Student: The target is a DinB-like domain-containing protein from Chloroflexota: MDWQELISGAYGSIGRNLERALEGLKKEDLGWQPHPESNSIGWLVWHLTRVQDALISGVMGQEQLWLKDGWHKKFGRPAQAGDAGVGHKPEEVAAFKSPGAATLLGYNRAVLERSQRFFPTLSSKDLDRTANLPMFDPPPTNGRVLLMVLDDNIQHVGQVAYIRGQRQGRGWMPH

The starting design is a 64-residue minibinder: MSREEYDHKFRSTLKAVKAYGTKEEAREFERAFRRWRRDPSDENALEALALAAEIYRKYGPFYP

The predicted pose of the binder on its target:
Amino acid sequence: MDWQELISGAYGSIGRNLERALEGLKKEDLGWQPHPESNSIGWLVWHLTRVQDALISGVMGQEQLWLKDGWHKKFGRPAQAGDAGVGHKPEEVAAFKSPGAATLLGYNRAVLERSQRFFPTLSSKDLDRTANLPMFDPPPTNGRVLLMVLDDNIQHVGQVAYIRGQRQGRGWMPH
Amino acid sequence: MSREEYDHKFRSTLKAVKAYGTKEEAREFERAFRRWRRDPSDENALEALALAAEIYRKYGPFYP
């Protein structure tokens, strides 16, 4: 197993865990907040997918799928490359109107499939090159970005599962 | 902070807001940056810094 297969497997595990965690959820479940200042499941899934889309696009040097494929329209949100929930205040999280699980997962699958097609094209030298991510100063290396997305997405999928457990009890998990 | 350090920060901020912000946010920041470049007083620097801080709050680095 080379590192490209390893990282692709890790990203694939995030996608599978997310699909499991959203299985059977209705819109009201996606908007539910454990506390008035908590994130919701829908917001977390949107945010984590936006992070992968935005950051991997910077590694690829390509337009985000959010804009290119019009996913922002399916979310009822503006055509903005920066609309990802970074720095959202509690009232902005509360105002987030989640689409249904099919739309959340459809966007996540599209982003994940693009990332997994891309990873085999990377060399070890490519990991040391800087990503085209202008909000960072200095810009991170491509390798650091792959790890930042992995770390962010694992944590947020864990939060999704935890919120579902708070709402429905731990029995939603198969084991 | 030196004039060169301010100039670097404001150029980086302009690039970020043009990439990720609204057109209105980018125009507002660019006007403040141009004012500072013409007259690098403390008042003009502070105005540009306040706008830069809001831009980075909204569009800044994704930290887990």
């Amino acid at each position: 197993m080379d590192w490209q297969e390893l990282i692709s497997g890790a990203y694939g595990s995030i996608g599978r865990n997310l699909e499991r965690a959203l299985e059977g959820l209705k819109k009201e479940d996606l908007g539910w907040q454990p506390h008035p200042e908590s994130n919701s499941i829908g917001w977390l899934v949107w945010h984590l997918t936006r992070v992968q889309d935005a950051l991997i696009s910077g590694v690829m040097g390509q337009e985000q799928l959010w804009l290119k494929d019009g996913w922002h329209k399916k979310f009822g949100r503006p055509a903005q490359a920066g609309d990802a929930g970074v720095g959202h205040k509690p009232e902005e999280v509360a105002a987030f109107k989640s689409p249904g699980a099919a739309t959340l997962l459809g966007y996540n699958r599209a982003v994940l499939e693009r990332s997994q097609r891309f990873f085999p094209t990377l060399s070890s030298k490519d990991l040391d090159r800087t990503a085209n991510l202008p909000m960072f100063d200095p810009p991170p290396t491509n390798g650091r970005v792959l790890l930042m997305v992995l770390d962010d997405n694992i944590q947020h999928v864990g939060q999704v599962a935890y919120i579902r457990g708070q709402r429905q009890g731990r029995g939603w998990m198969p084991h | 902070m030196s004039r060169e350090e301010y100039d670097h920060k404001f150029r980086s901020t302009l690039k970020a807001v043009k990439a990720y912000g609204t057109k209105e946010e980018a125009r507002e920041f660019e006007r403040a940056f141009r004012r500072w470049r013409r007259d690098p007083s403390d008042e003009n620097a502070l105005e540009a810094l306040a706008l830069a801080a809001e831009i980075y709050r909204k569009y800044g680095p994704f930290y887990p």

Which part of the target matters here?

Tutor: The site includes helical residues such as Val51, Ala54, Leu55, Met148 and Asp152, and loop residues in the stretches Gln80 to Lys89 and Leu133 to Asp137. All structures and binding effects here are computed with a model, not measured. Each step mutates the baseline, the best binder so far, and the starting design has no reliable predicted pose.

Student: What does Tyr20Phe do in the binder's first helix?

Tutor: The calculation disfavors it. The ring loses its hydroxyl, but neither version docks convincingly, so contacts cannot explain why.

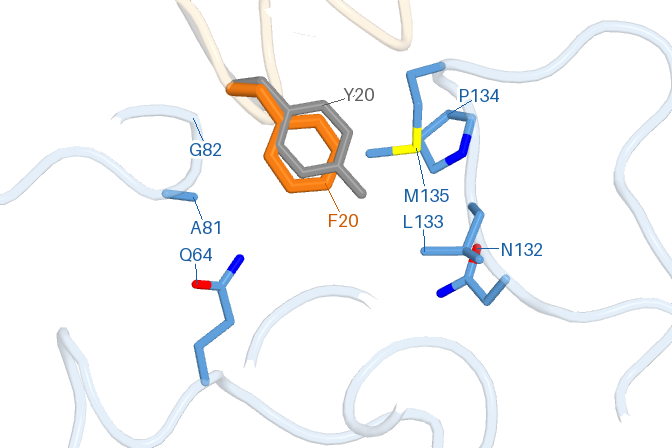
Tyr20Phe near target Ala81, Gly82, Pro134 and Met135, with the old side chain gray, the new one orange and target residues blue. Dashes in these pictures mark polar contacts in a single prediction; a bond that most other predictions lack is treated as absent in the text.

Student: And Tyr56Arg in the third helix, with Tyr63Val in the terminal loop?

Tutor: The pair is favored and becomes the baseline. A credible pose appears, with Arg56 hydrogen-bonding to the backbone of target Met135 and Val63 grazing target Asp152. Arginine's long, hydrogen-donating side chain suits exposed backbone, though neither mutation can be credited alone.

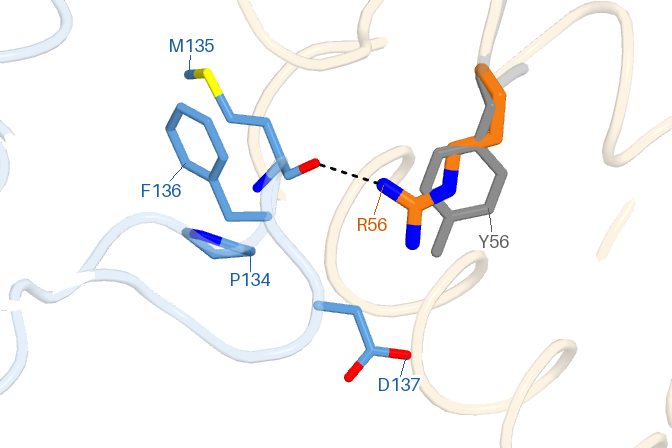
Tyr56Arg beside target Pro134, Met135, Phe136 and Asp137.

Student: What about Pro61Asn and Phe62Trp in that loop?

Tutor: The calculation favors these, and both carry forward. Trp62 rests against the same target residues as phenylalanine: Val51, Ala54, Leu55, Ala84, Val86 and Met135. Its larger ring may fill this hydrophobic pocket better. Pro61 lay against target Phe136, whereas Asn61 only brushes Val86, and binder Ala19 loses its packing on target Pro134.

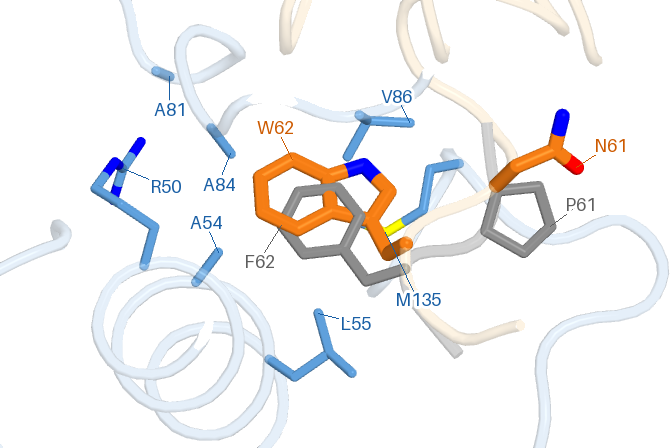
Phe62Trp and Pro61Asn with target Ala54, Leu55, Ala84, Val86 and Met135.

Student: How do the helix mutations Ala16Ile and Lys58Glu fare?

Tutor: They are disfavored. Ala16 skims target Pro134 and Met135, while isoleucine settles against Met135. Position 58 reverses charge but stays peripheral, near target Val86 and now Gly82. These contacts reveal no culprit.

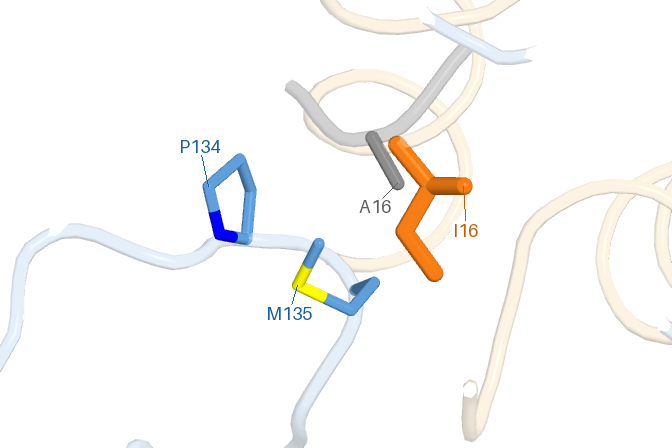
Ala16Ile beside target Pro134 and Met135.

Student: What happens with Arg57His in the third helix?

Tutor: The calculation is essentially indifferent, so Arg57 stays. Histidine gives up the hydrogen bond to target Gly87's backbone, while binder Val63 gains contact with target Phe136. That bond may be dispensable, or its loss offset.

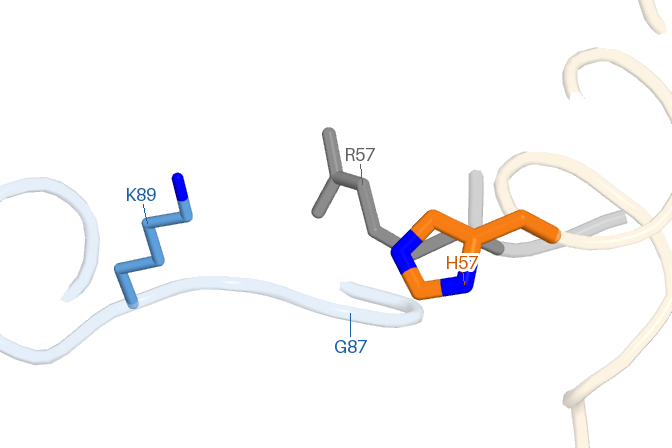
Arg57His near target Gly87 and Lys89.

Student: And Ala19Trp in the first helix?

Tutor: It is strongly disfavored. Alanine lightly touches target Ala81 and Pro134, and with tryptophan the pose becomes unreliable. There may be no room for so large a ring.

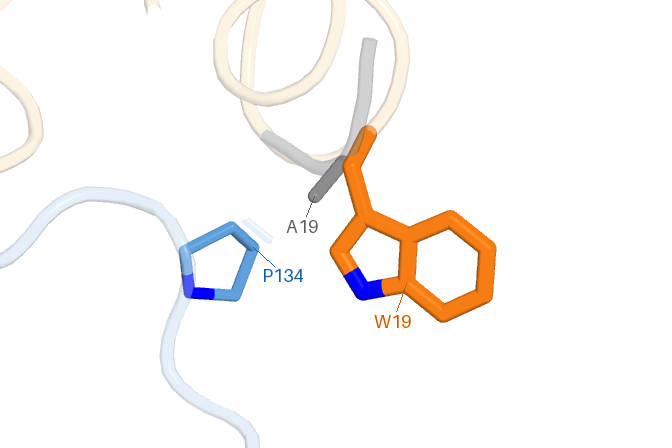
Ala19Trp beside target Pro134.

Student: What about Ala16Lys with Asn61Glu?

Tutor: The calculation heavily disfavors them, and no dependable pose remains. Both put charges where neutral residues bordered nonpolar target side chains: Pro134 and Met135 for position 16, Val86 for 61. Burying either charge could be costly.

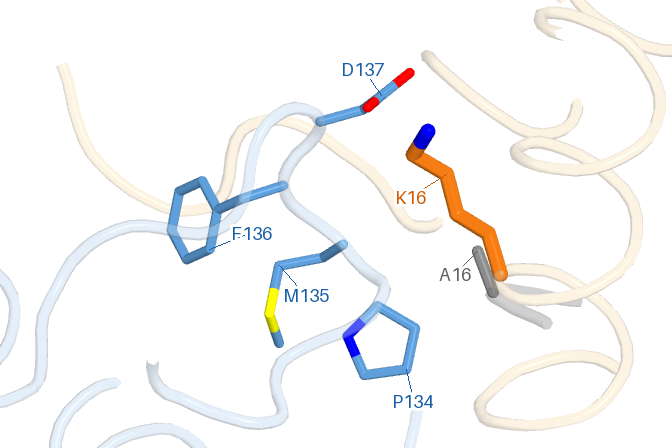
Ala16Lys near target Pro134, Met135, Phe136 and Asp137.

Student: Suppose Trp62Phe restores the original ring?

Tutor: That reversal is disfavored. Phenylalanine keeps most of the pocket, losing target Ala54 and gaining Phe136. This isolates position 62 and supports the inference that the larger ring fits better.

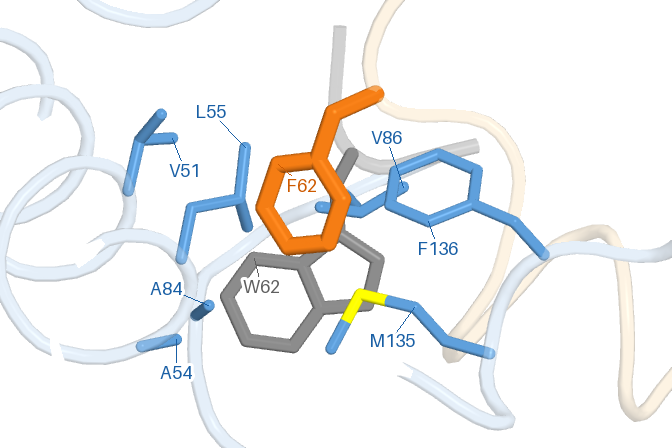
Trp62Phe among target Val51, Ala54, Leu55, Val86, Met135 and Phe136.

Student: And Pro64Ser at the binder's very end?

Tutor: Serine is favored and joins the baseline. Proline just reaches target Asp152, and serine also grazes Gln155. A small, flexible, polar residue may suit these polar neighbors, but such faint contacts explain little.

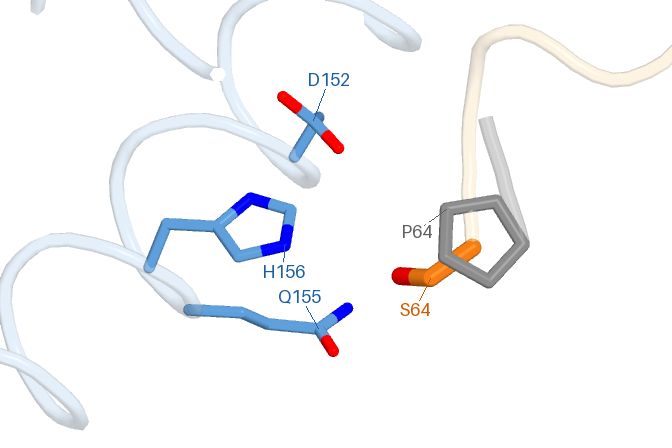
Pro64Ser near target Asp152, Gln155 and His156.

Student: What do Ala16Leu and Tyr20Glu do together?

Tutor: They are sharply disfavored. Leu16 presses on target Pro134 and Met135, which alanine only skimmed. Glu20 keeps the backbone-mediated bonds with target Gln80 and Gly82 and adds a bond to Gly82, but loses tyrosine's packing on Ala81, Pro134 and Met135. Hydrogen bonds may be poor compensation for that aromatic cover. Binder Arg57 also nears target Lys89, a like charge.

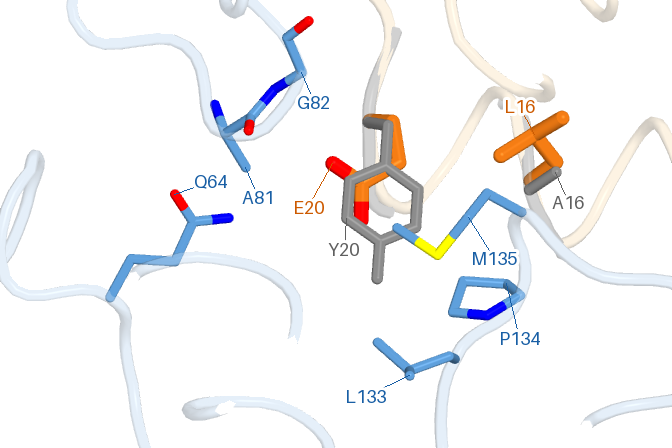
Tyr20Glu and Ala16Leu with target Ala81, Gly82, Pro134 and Met135.

Student: How about Val63Leu in the loop?

Tutor: The calculation disfavors it. In this baseline, valine nestles against target Met148 and Asp152. Leucine keeps both and reaches Leu55, so extra contact is no guarantee; its shape may fit less well.

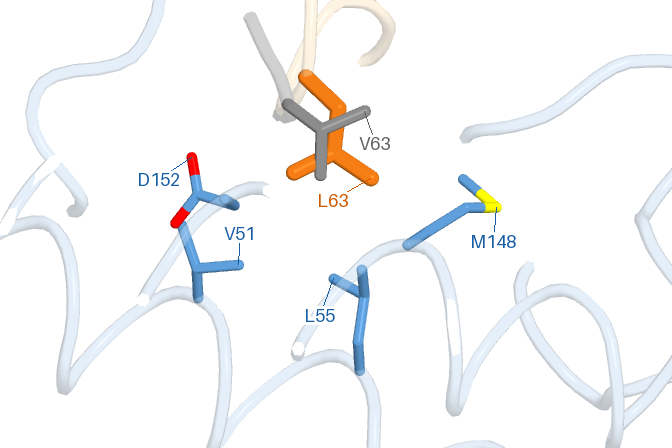
Val63Leu among target Val51, Leu55, Met148 and Asp152.

Student: And Arg56Ala with Val63Ala?

Tutor: This pair is disfavored. Ala56 cannot make arginine's bond to target Met135's backbone, and Ala63 keeps target Met148 but loses Asp152. Either loss could matter.

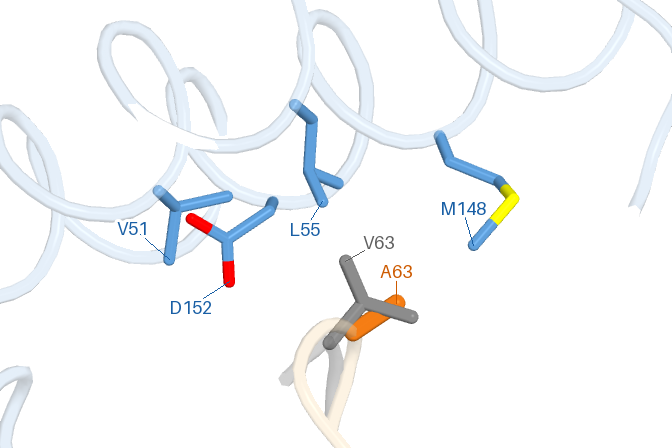
Val63Ala near target Leu55, Met148 and Asp152.

Student: What about Tyr59Leu in the third helix, with Ser64Glu?

Tutor: Together they are disfavored by the calculation. Tyr59 hydrogen-bonds to target Gln80 and lies against Gly82, whereas leucine merely brushes Met135. Glu64 makes no lasting contact, perhaps repelled by target Asp152. Binder Lys15, Ala16 and Arg56 gain contacts with target Pro134, but binder Ser12, Tyr20 and Arg57 lose hydrogen bonds.

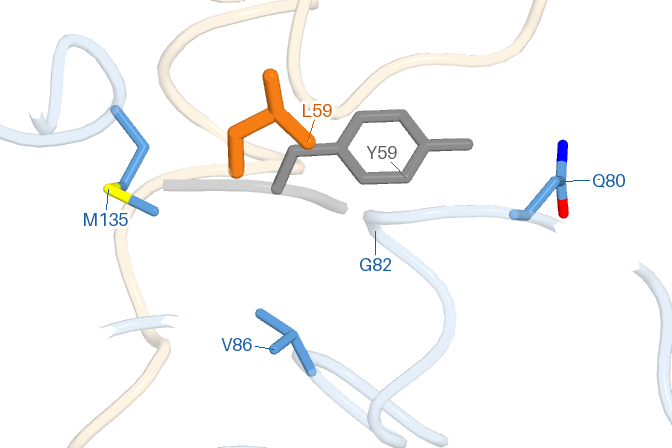
Tyr59Leu near target Gln80, Gly82, Val86 and Met135.

Student: What does Val63Tyr do?

Tutor: Restoring tyrosine is disfavored. It keeps target Met148 but loses the packing on Asp152. Together with leucine's result, this suggests that the spot suits a compact side chain.

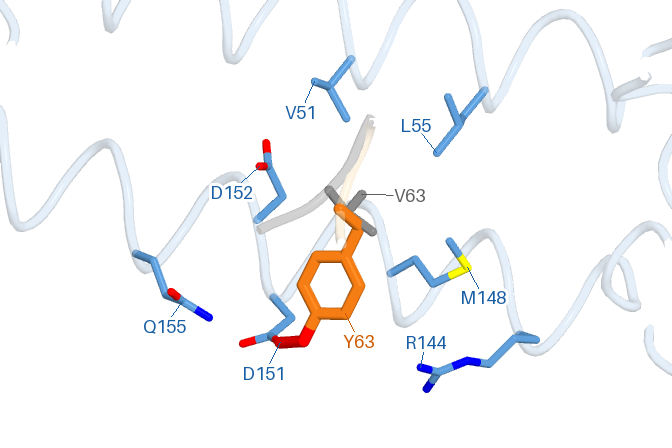
Val63Tyr near target Leu55, Met148, Asp151 and Asp152.

Student: And Tyr59Thr?

Tutor: That is strongly disfavored. Threonine only grazes target Val86 and Met135, losing tyrosine's contacts with Gln80 and Gly82. Binder Tyr20 also loses its bond to Gln80, though Arg56 gains one to target Pro134's backbone. Threonine has a hydroxyl but, like leucine, seems to lack tyrosine's reach and flat face.

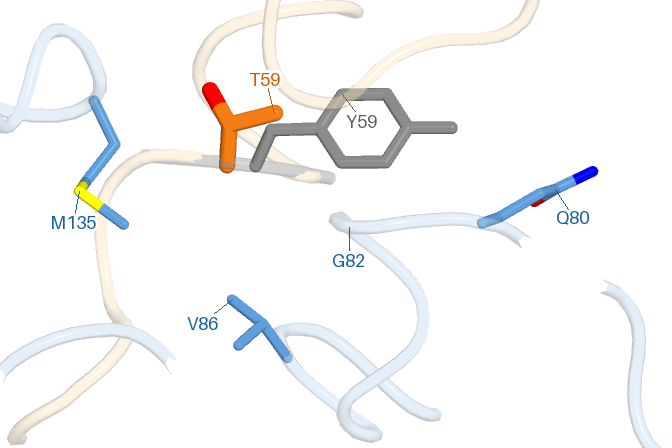
Tyr59Thr near target Gln80, Gly82, Val86 and Met135.

Student: How do Ala16Lys and Tyr20Leu fare?

Tutor: The calculation disfavors the combination. Lys16 lies along target Pro134 and Met135, so lysine here can coexist with a pose. Leu20 retains target Ala81, Gly82 and Met135 but loses Pro134 and the Gln80 bond. Binder Arg56 also loses its Met135 bond, leaving several possible causes.

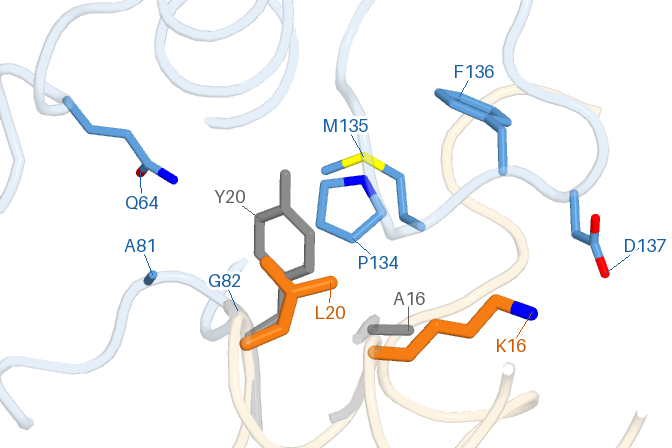
Tyr20Leu and Ala16Lys with target Ala81, Gly82, Pro134 and Met135.

Student: What about Asn61Ala in the loop?

Tutor: It is disfavored, although both residues just brush target Val86. The contacts do not explain this; asparagine might help shape the loop.

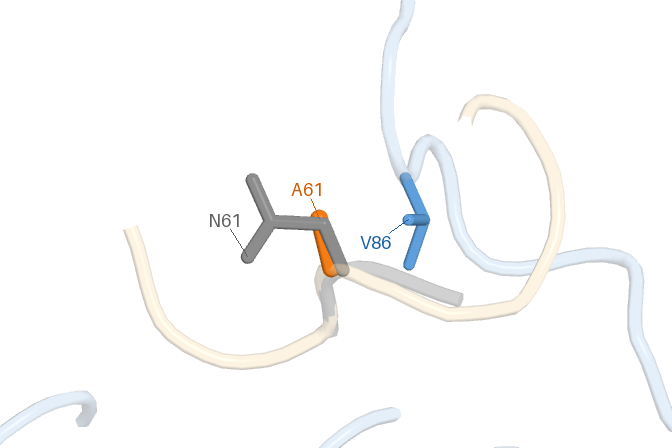
Asn61Ala beside target Val86.

Student: And Ala16Leu by itself?

Tutor: The calculation favors it, and it is kept. Leucine sits against target Met135, a natural nonpolar partner that alanine hardly reached, and binder Val63 gains target Phe136. The gain comes despite binder Ser12 and Tyr20 losing bonds to target Asp137 and Gln80, and Arg57 approaching target Lys89. It also points to Tyr20Glu as the problem in that earlier pairing.

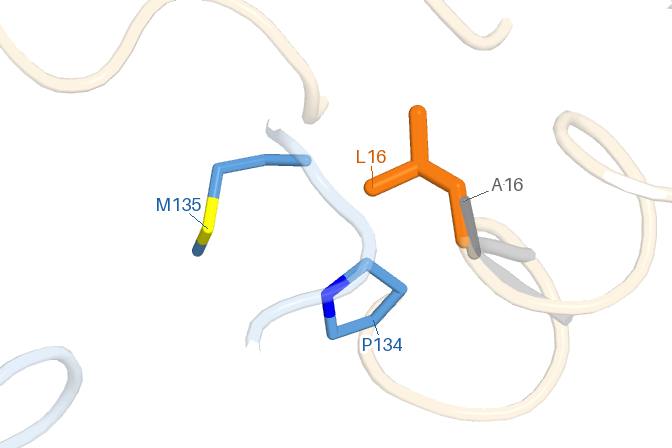
Ala16Leu beside target Pro134 and Met135.

Student: Which design is best overall?

Tutor: The one carrying Ala16Leu, Tyr56Arg, Pro61Asn, Phe62Trp, Tyr63Val and Pro64Ser. It has a confidently modelled interface and is greatly favored over the start: MSREEYDHKFRSTLKLVKAYGTKEEAREFERAFRRWRRDPSDENALEALALAAEIRRKYGNWVS

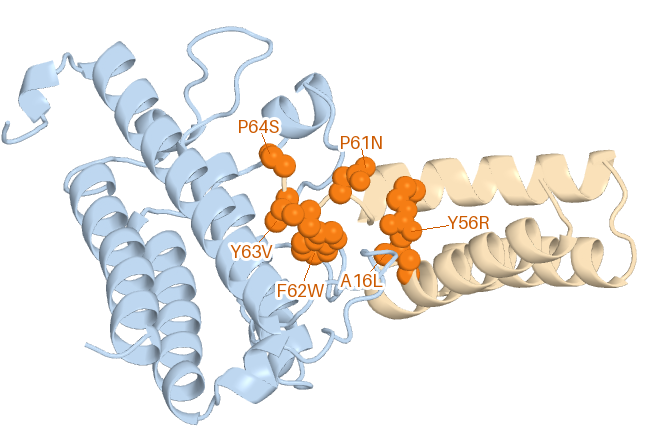
The final complex, with the target pale blue, the binder pale orange and side chains that differ from the start as orange spheres.

Student: So what does this target want from a binder?

Tutor: The predictions favor a large aromatic, Trp62, in the pocket lined by target Val51, Ala54, Leu55, Ala84, Val86 and Met135. Beside it, compact Val63 meets target Phe136, Met148 and Asp152. Binder Leu16 and Tyr20 cover target Met135, with Tyr20 also spanning Ala81, Gly82 and Pro134, while Tyr59 supplies a ring against target Gly82 and a hydrogen bond to Gln80.

Among polar contacts, binder Arg56 bonds to target Met135's backbone and His8 to target Asp137, though neither is tested alone. Arg57 appears replaceable by histidine, while asparagine at 61 is preferred to alanine, and serine at 64 to proline.

The predictions argue against bulk at binder position 19, anything larger than valine at 63, a smaller ring at 62, and trading Tyr20 or Tyr59 for charged or shorter residues. Charges at 16 and 61 are suspect, but appear only alongside other mutations. Throughout, a well-fitting shape seems to matter more than simply adding contacts.